Designing a minibinder against a Sphingomonas XRE family transcriptional regulator

The target is an XRE family transcriptional regulator from Sphingomonas.

Target sequence: MTKVREPATIEDTLMTVLGQLKIKEAAALLGRSAAYLQATTDPDKREQLSVRDLEQLDLAHHAKFGLGFPLYEALGRRLATSRAERFADAAEIGRRGAALARENGEAVTALLEAALVTGDRKRVEEALRQTEDVHREATSTMACLRAYLDRGAGTATAPDTS

Starting binder: SERRFRFRFRGRTFDMTLRELVKAFREAHRAFRSAKSPEDLLDAIETFLMWSEALVSALLSADDDDA

A model of the two together, with the target as the first chain:
């Protein structure tokens, strides 16, 4: 009875981003109608953001509010969830753990350096950049781990015959 | 004297100084690096992400001198 919860959808994230930027301003930024952008937030409708639209919205959101690139991260979570459902095994977990440990070490160093000298915008921006990389890899790794654990939880273990 | 940062995670409210956040972040990283099982690794990564987000948010707030 253990099901892994789905991460927030890209459409939910898009609705949040458009609300934060204000949909009329986002429409002007992209050269699209507000009605078109509203439709892209509904997963049942055909209207879709282009890759360039997604990039421009994330860049505008980042410039205005800081922290990360929410649409890019939402797409990454969706892809990681799909991959994890199909290919999670011990070898995949090992490879993802190694990648995360490498990126994690850089982010830890950057965050600790930023914490030692508060008010240093340059160090905070570097720490943010490193943290975004770790978040991306960690999201993939967590999806893989959840899929692996869900398969294990649903399987009765046969006695070892060897 | 130190500024405190408030946030919620898993239904719990945390109210911490930057120094306490740094300590929690370092401990979460250590747990992540030493996790031995998929269950422990999953929990450690989620915890590490939470503390990294809290620490980044606190650093951005201090840098911007947010009201």
């Amino acid at each position: 009875m253990t099901k892994v919860r789905e991460p927030a959808t890209i459409e939910d994230t898009l609705m949040t981003v458009l609300g934060q930027l204000k949909i009329k301003e986002a429409a002007a930024l992209l050269g699209r109608s507000a009605a078109y952008l509203q439709a892209t937030t509904d997963p049942d409708k055909r209207e879709q953001l282009s890759v360039r639209d997604l990039e421009q919205l994330d860049l505008a959101h980042h410039a205005k509010f800081g922290l990360g690139f929410p649409l890019y991260e939402a797409l990454g979570r969706r892809l990681a969830t799909s991959r994890a459902e199909r290919f999670a095994d011990a070898a995949e977990i090992g490879r993802r753990g190694a990648a995360l440990a490498r990126e994690n070490g850089e982010a830890v160093t950057a965050l600790l350096e930023a914490a030692l000298v508060t008010g240093d915008r340059k160090r905070v921006e570097e720490a943010l950049r490193q943290t975004e990389d770790v978040h991306r890899e960690a999201t993939s790794t967590m999806a893989c781990l959840r899929a692996y654990l869900d398969r294990g939880a649903g399987t009765a273990t046969a006695p070892d015959t060897s | 004297s130190e500024r405190r940062f408030r946030f919620r995670f898993r239904g719990r409210t945390f109210d911490m100084t930057l120094r306490e956040l740094v300590k929690a972040f370092r401990e979460a990283h250590r747990a992540f690096r030493s996790a031995k099982s998929p269950e422990d690794l999953l929990d450690a990564i989620e915890t590490f992400l939470m503390w990294s987000e809290a620490l980044v948010s606190a650093l951005l707030s201090a840098d911007d001198d947010d009201a």

All structures here are computed rather than measured, and each change in binding reflects how a structure prediction model rates that variant's interface.

1. The binder's I45 packs against the target's L100, A138, T141 and M142, so what does I45→D do? It is predicted to weaken binding, and the starting design remains the running best. The model finds no convincing way to dock the variant, probably because a charged carboxylate is costly to bury in this largely nonpolar patch.

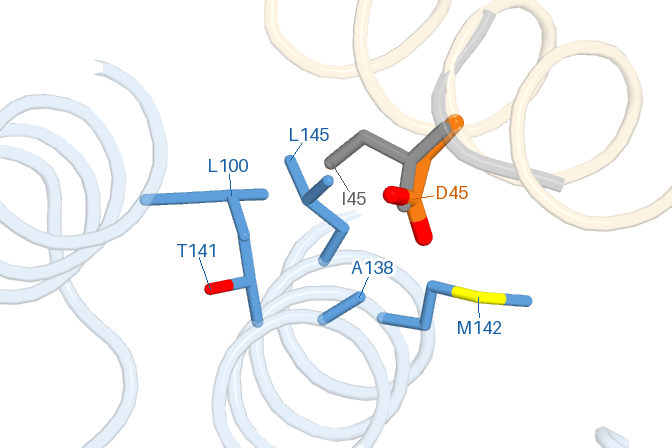
I45→D beside target L100, A138, T141 and M142, with the old side chain gray, the new one orange and target residues blue. Throughout, dashed lines are the polar contacts of just the one model drawn; the text counts only contacts that most of the models share.

2. What about V56→L, where the binder's valine touches target L111 and T131? This design is far more likely to bind, by the model, and becomes the running best. Leucine keeps those contacts and adds A127 and L128. Its extra reach seems to fill space that valine leaves empty, and leucine is also more comfortable in a helix.

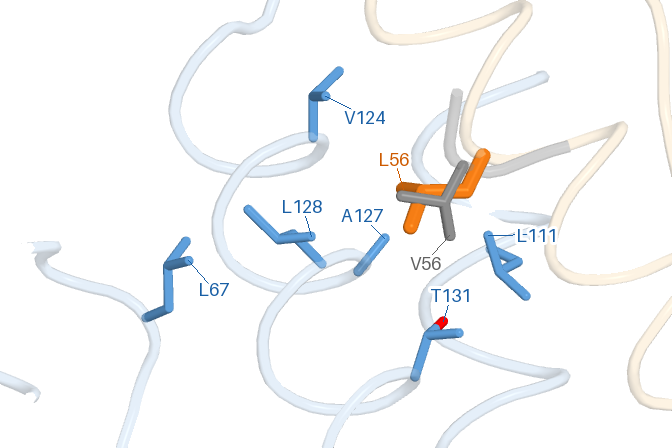
V56→L among target L111, A127, L128 and T131.

3. Binder L18 rests on target A115, A62 has no steady partner, and D63 forms a salt bridge with target R121. How does L18→K + A62→E + D63→V fare? The calculation favors it, and all three edits carry forward. K18 stays against A115 and hydrogen-bonds to its backbone, E62 meets T118, and V63 packs against G119, R121 and V124. The new contacts may outweigh the lost salt bridge, but no single edit can take the credit.

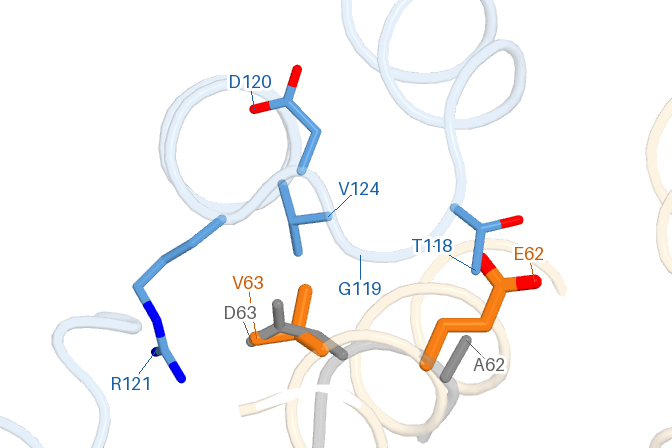
A62→E and D63→V near target T118, G119, R121 and V124.

4. What follows from F9→L + L42→I + L55→P, given that binder F9 touches target P7, L42 lies against M142, L145 and R146, and L55 against L111? The variant is far inferior by the score and is dropped. No reliable complex emerges. Proline is the natural suspect, since it cannot donate the backbone hydrogen bond that the binder's second helix needs, though the edits are not tested separately.

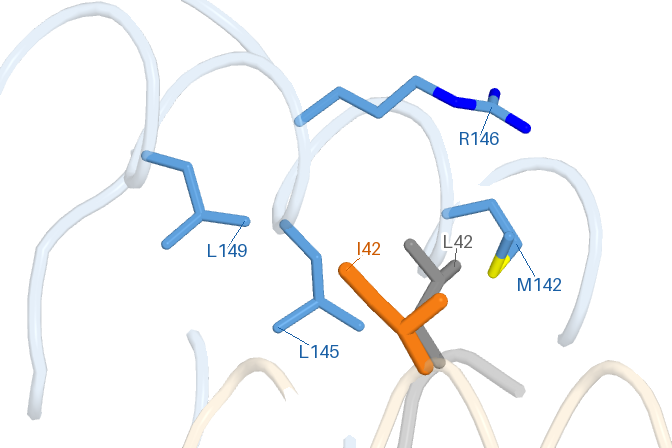
L42→I beside target M142, L145 and R146.

5. How does F9→L + I45→V + L56→P compare, when binder F9 meets target P7, I45 sits among L100, A138, T141 and M142, and L56 contacts L111, L128 and T131? It is computed to be strongly unfavorable, so the running best stands. L9 has no steady contact, V45 loses T141 and P56 loses T131. Thinner packing and a proline within the helix could both contribute.

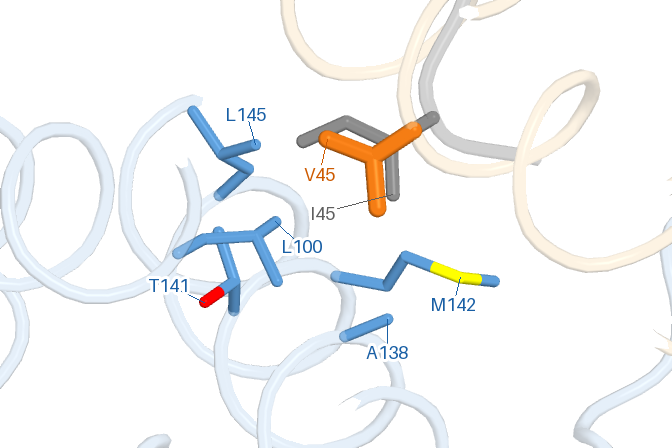
I45→V among target L100, A138, T141 and M142.

6. Binder V63 packs against target G119, R121 and V124. What happens with V63→Y? The design is less likely to bind, by the model, and valine stays. Tyrosine touches R121 and hydrogen-bonds to it but gives up G119 and V124. A compact nonpolar side chain apparently fits this corner better than a large ring.

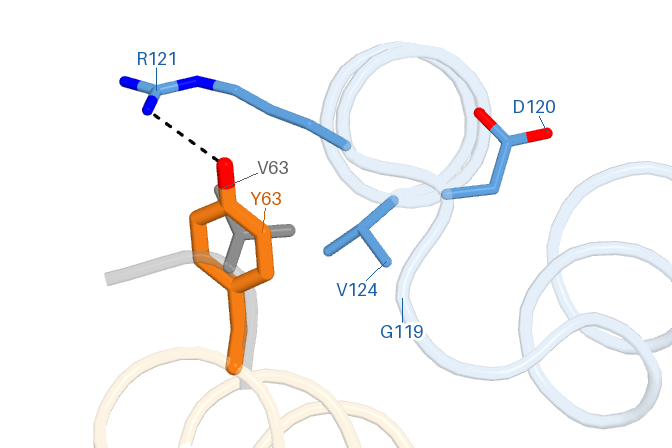
V63→Y near target G119, R121 and V124.

7. What does L42→F do where the binder's leucine lies against target M142, L145 and R146? Predicted binding is about the same, and the running best keeps leucine. Phenylalanine has the same partners, while a few contacts elsewhere shift, including the loss of a salt bridge from binder E46 to target R146. The site seems to accept extra bulk without rewarding it.

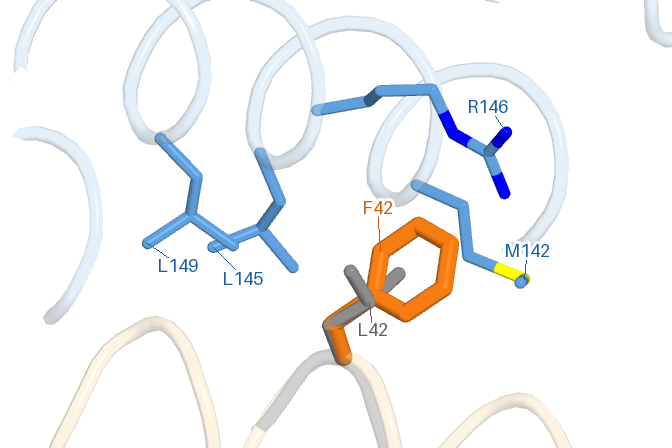
L42→F against target M142, L145 and R146.

8. In the running best, E46 pairs with target R146, L49 touches H135, A138 and M142, and S52 hydrogen-bonds to H135. Where does E46→S + L49→I + S52→K lead? The calculation sees little difference, and none of these edits is kept. S46 only grazes M142, I49 holds H135 and A138 but loses M142, and K52 keeps the hydrogen bond while reaching L111 and T131. Gains and losses may cancel, or these contacts may matter little.

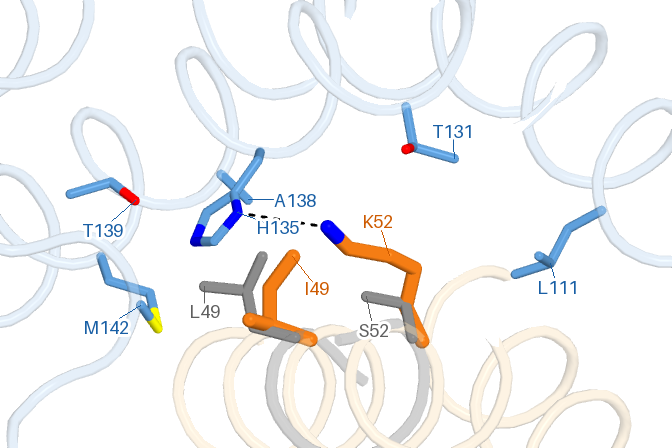
L49→I and S52→K near target L111, T131, H135, A138 and M142.

9. Binder K18 touches target A115 and hydrogen-bonds to its backbone, so what comes of K18→Y? The edit is disfavored by the calculation and set aside. Tyrosine packs against A115 and T118, but the hydrogen bond disappears. Lysine's flexible chain probably brings a donor to the backbone in a way the rigid ring cannot.

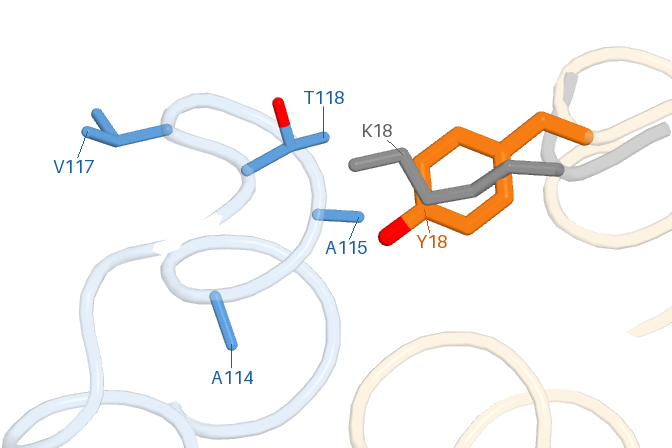
K18→Y beside target A115 and T118.

10. What is the effect of F25→L, where the binder's ring contacts target V108, L111 and L112? It is predicted to strengthen binding and joins the running best. Leucine keeps V108 and L111, and binder V22 takes over L112 from F25 and R26. Binder H29 and F32 also gain target N104 and A101, respectively. The smaller side chain may let the binder's first helix settle more evenly against the target.

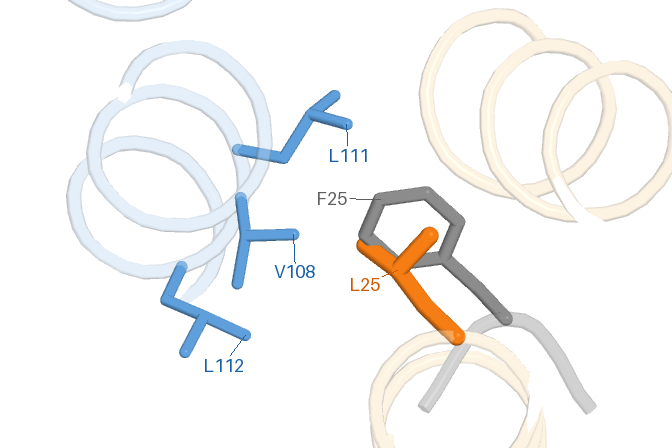
F25→L against target V108, L111 and L112.

11. Binder R33 has no steady target contact, E46 now rests on target M142, and L59 packs against A114, A115 and V124. How does R33→H + E46→I + L59→F turn out? By the model it is much less likely to bind, and it is discarded. Its placement on the target is too uncertain to read contacts from. Phenylalanine might overcrowd the space around L59, but the other edits cannot be ruled out.

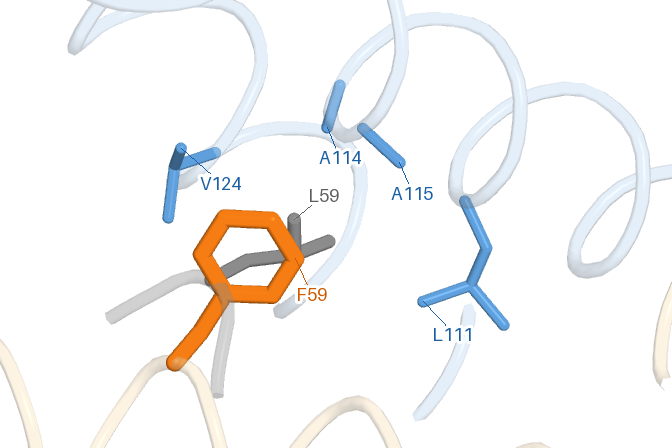
L59→F near target A114, A115 and V124.

12. What does E39→Q do to a binder residue whose only partner is target L149? The design is essentially level by the score, so glutamate stays. Glutamine just brushes L149, and the negative charge seems unimportant at this edge of the interface.

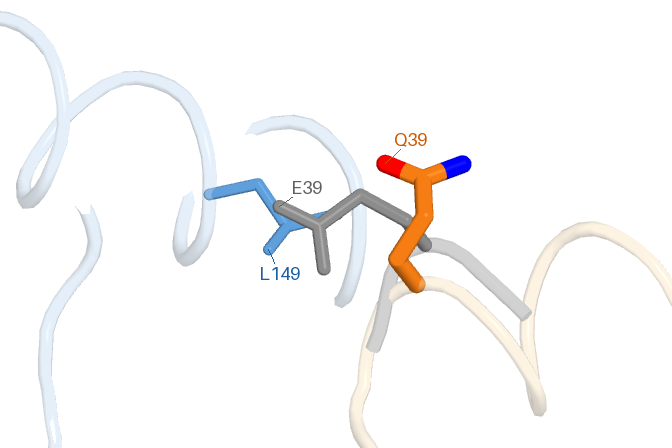
E39→Q beside target L149.

13. And what of P38→G, where the binder's proline also touches target L149? The edit is computed to be roughly neutral and is not adopted. Glycine makes only faint contact with L145 and L149. Elsewhere binder H29 loses target N104, and S52 loses its hydrogen bond to H135, which suggests that neither contact is essential.

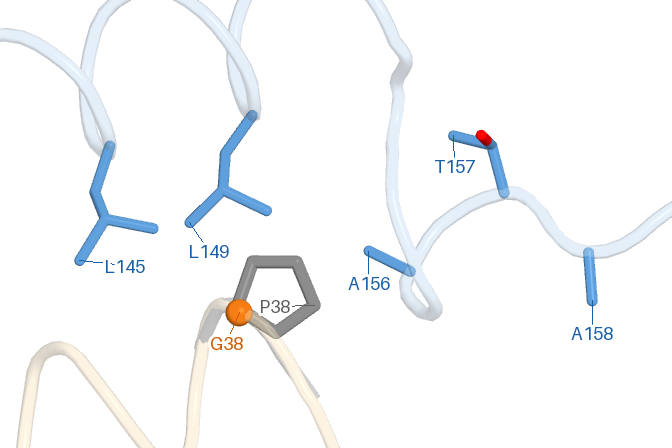
P38→G near target L145 and L149.

14. Binder L56 sits among target L111, A127, L128 and T131. How does L56→R fare there? It is predicted to weaken binding sharply, and leucine remains. Arginine touches L128 and H135 and hydrogen-bonds to T131 and H135, but leaves L111 and A127. The new polar bonds apparently cannot repay the lost nonpolar packing and the cost of bringing a charge into this pocket.

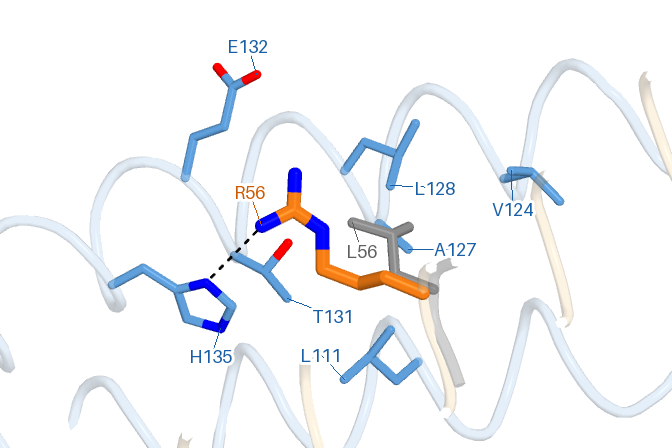
L56→R among target L111, A127, L128, T131 and H135.

15. Binder K18 now hydrogen-bonds to target T118 as well as the A115 backbone, L25 touches V108 and L111, and V63 meets G119, R121 and V124. What results from K18→R + L25→F + V63→A? The calculation strongly disfavors the set, leaving the running best unchanged. R18 preserves lysine's hydrogen bonds, F25 regains L112 as V22 loses it, and A63 no longer reaches V124. Undoing round 10 probably accounts for some of the decline, and the shorter alanine may add to it.

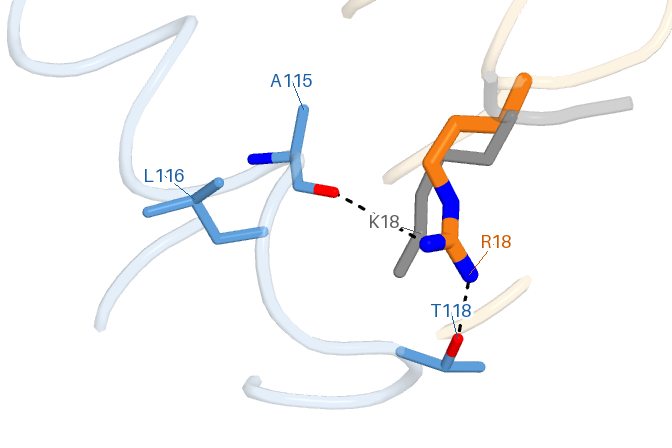
K18→R beside target A115 and T118.

16. With L25 in place, and binder K18 bonded to target T118 and the A115 backbone, what does K18→Y do? This variant is far inferior by the score, so lysine stays. Tyrosine touches only T118 and makes neither hydrogen bond. The drop is larger than in round 9, perhaps because lysine has more to lose in this version of the interface.

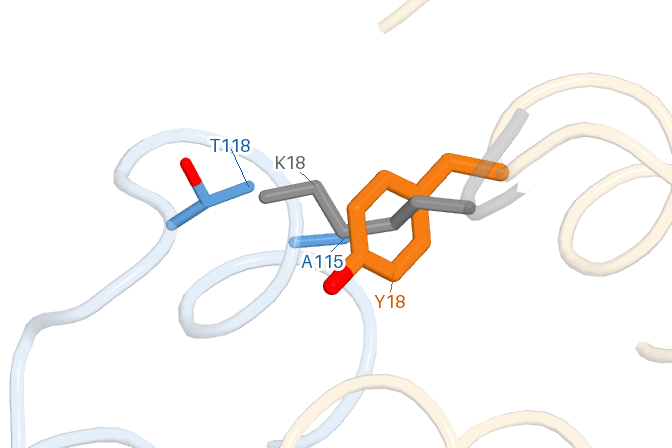
K18→Y near target A115 and T118.

The best design overall is the one from round 10, carrying L18→K + F25→L + V56→L + A62→E + D63→V. It is far more likely to bind than the starting design, by the model, and its interface is predicted with confidence.

Final binder: SERRFRFRFRGRTFDMTKRELVKALREAHRAFRSAKSPEDLLDAIETFLMWSEALLSALLSEVDDDA

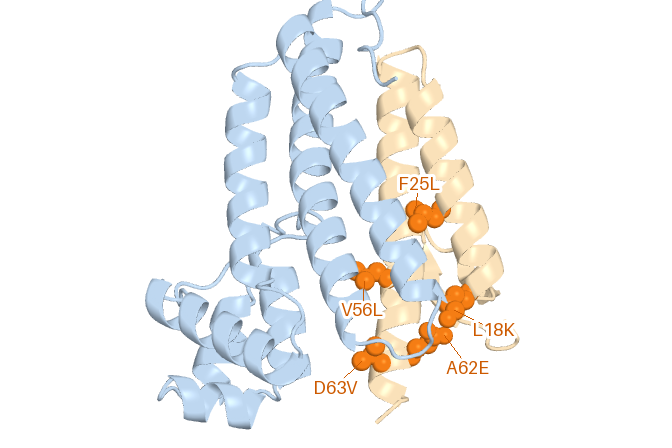
The whole final complex, with the target pale blue, the binder pale orange and the side chains that differ from the start as orange spheres.

The predictions favor a binder that lays two helices along the target's largely nonpolar helical surface, with side chains sized to each site. The clearest preference is for leucine at binder position 56, against target L111, A127, L128 and T131. Leucine also beats phenylalanine at 25, beside V108 and L111, and isoleucine suits 45, among L100, A138, T141 and M142. Binder F32, L42, F48, L49, L55 and L59 complete the nonpolar face, though of these only 42 is varied alone, and it accepts either leucine or phenylalanine.

Near the target's loop at T118 and G119, the calculation favors a flexible hydrogen-bond donor such as lysine at binder position 18 and a compact nonpolar residue such as valine at 63. Binder positions 38 and 39 appear tolerant, as may 46 and 52. The predictions argue against charge at 45 or 56 and tyrosine at 18 or 63. Less certainly, because those edits come in groups, they also argue against proline at 55 or 56 and a bulky ring at 59.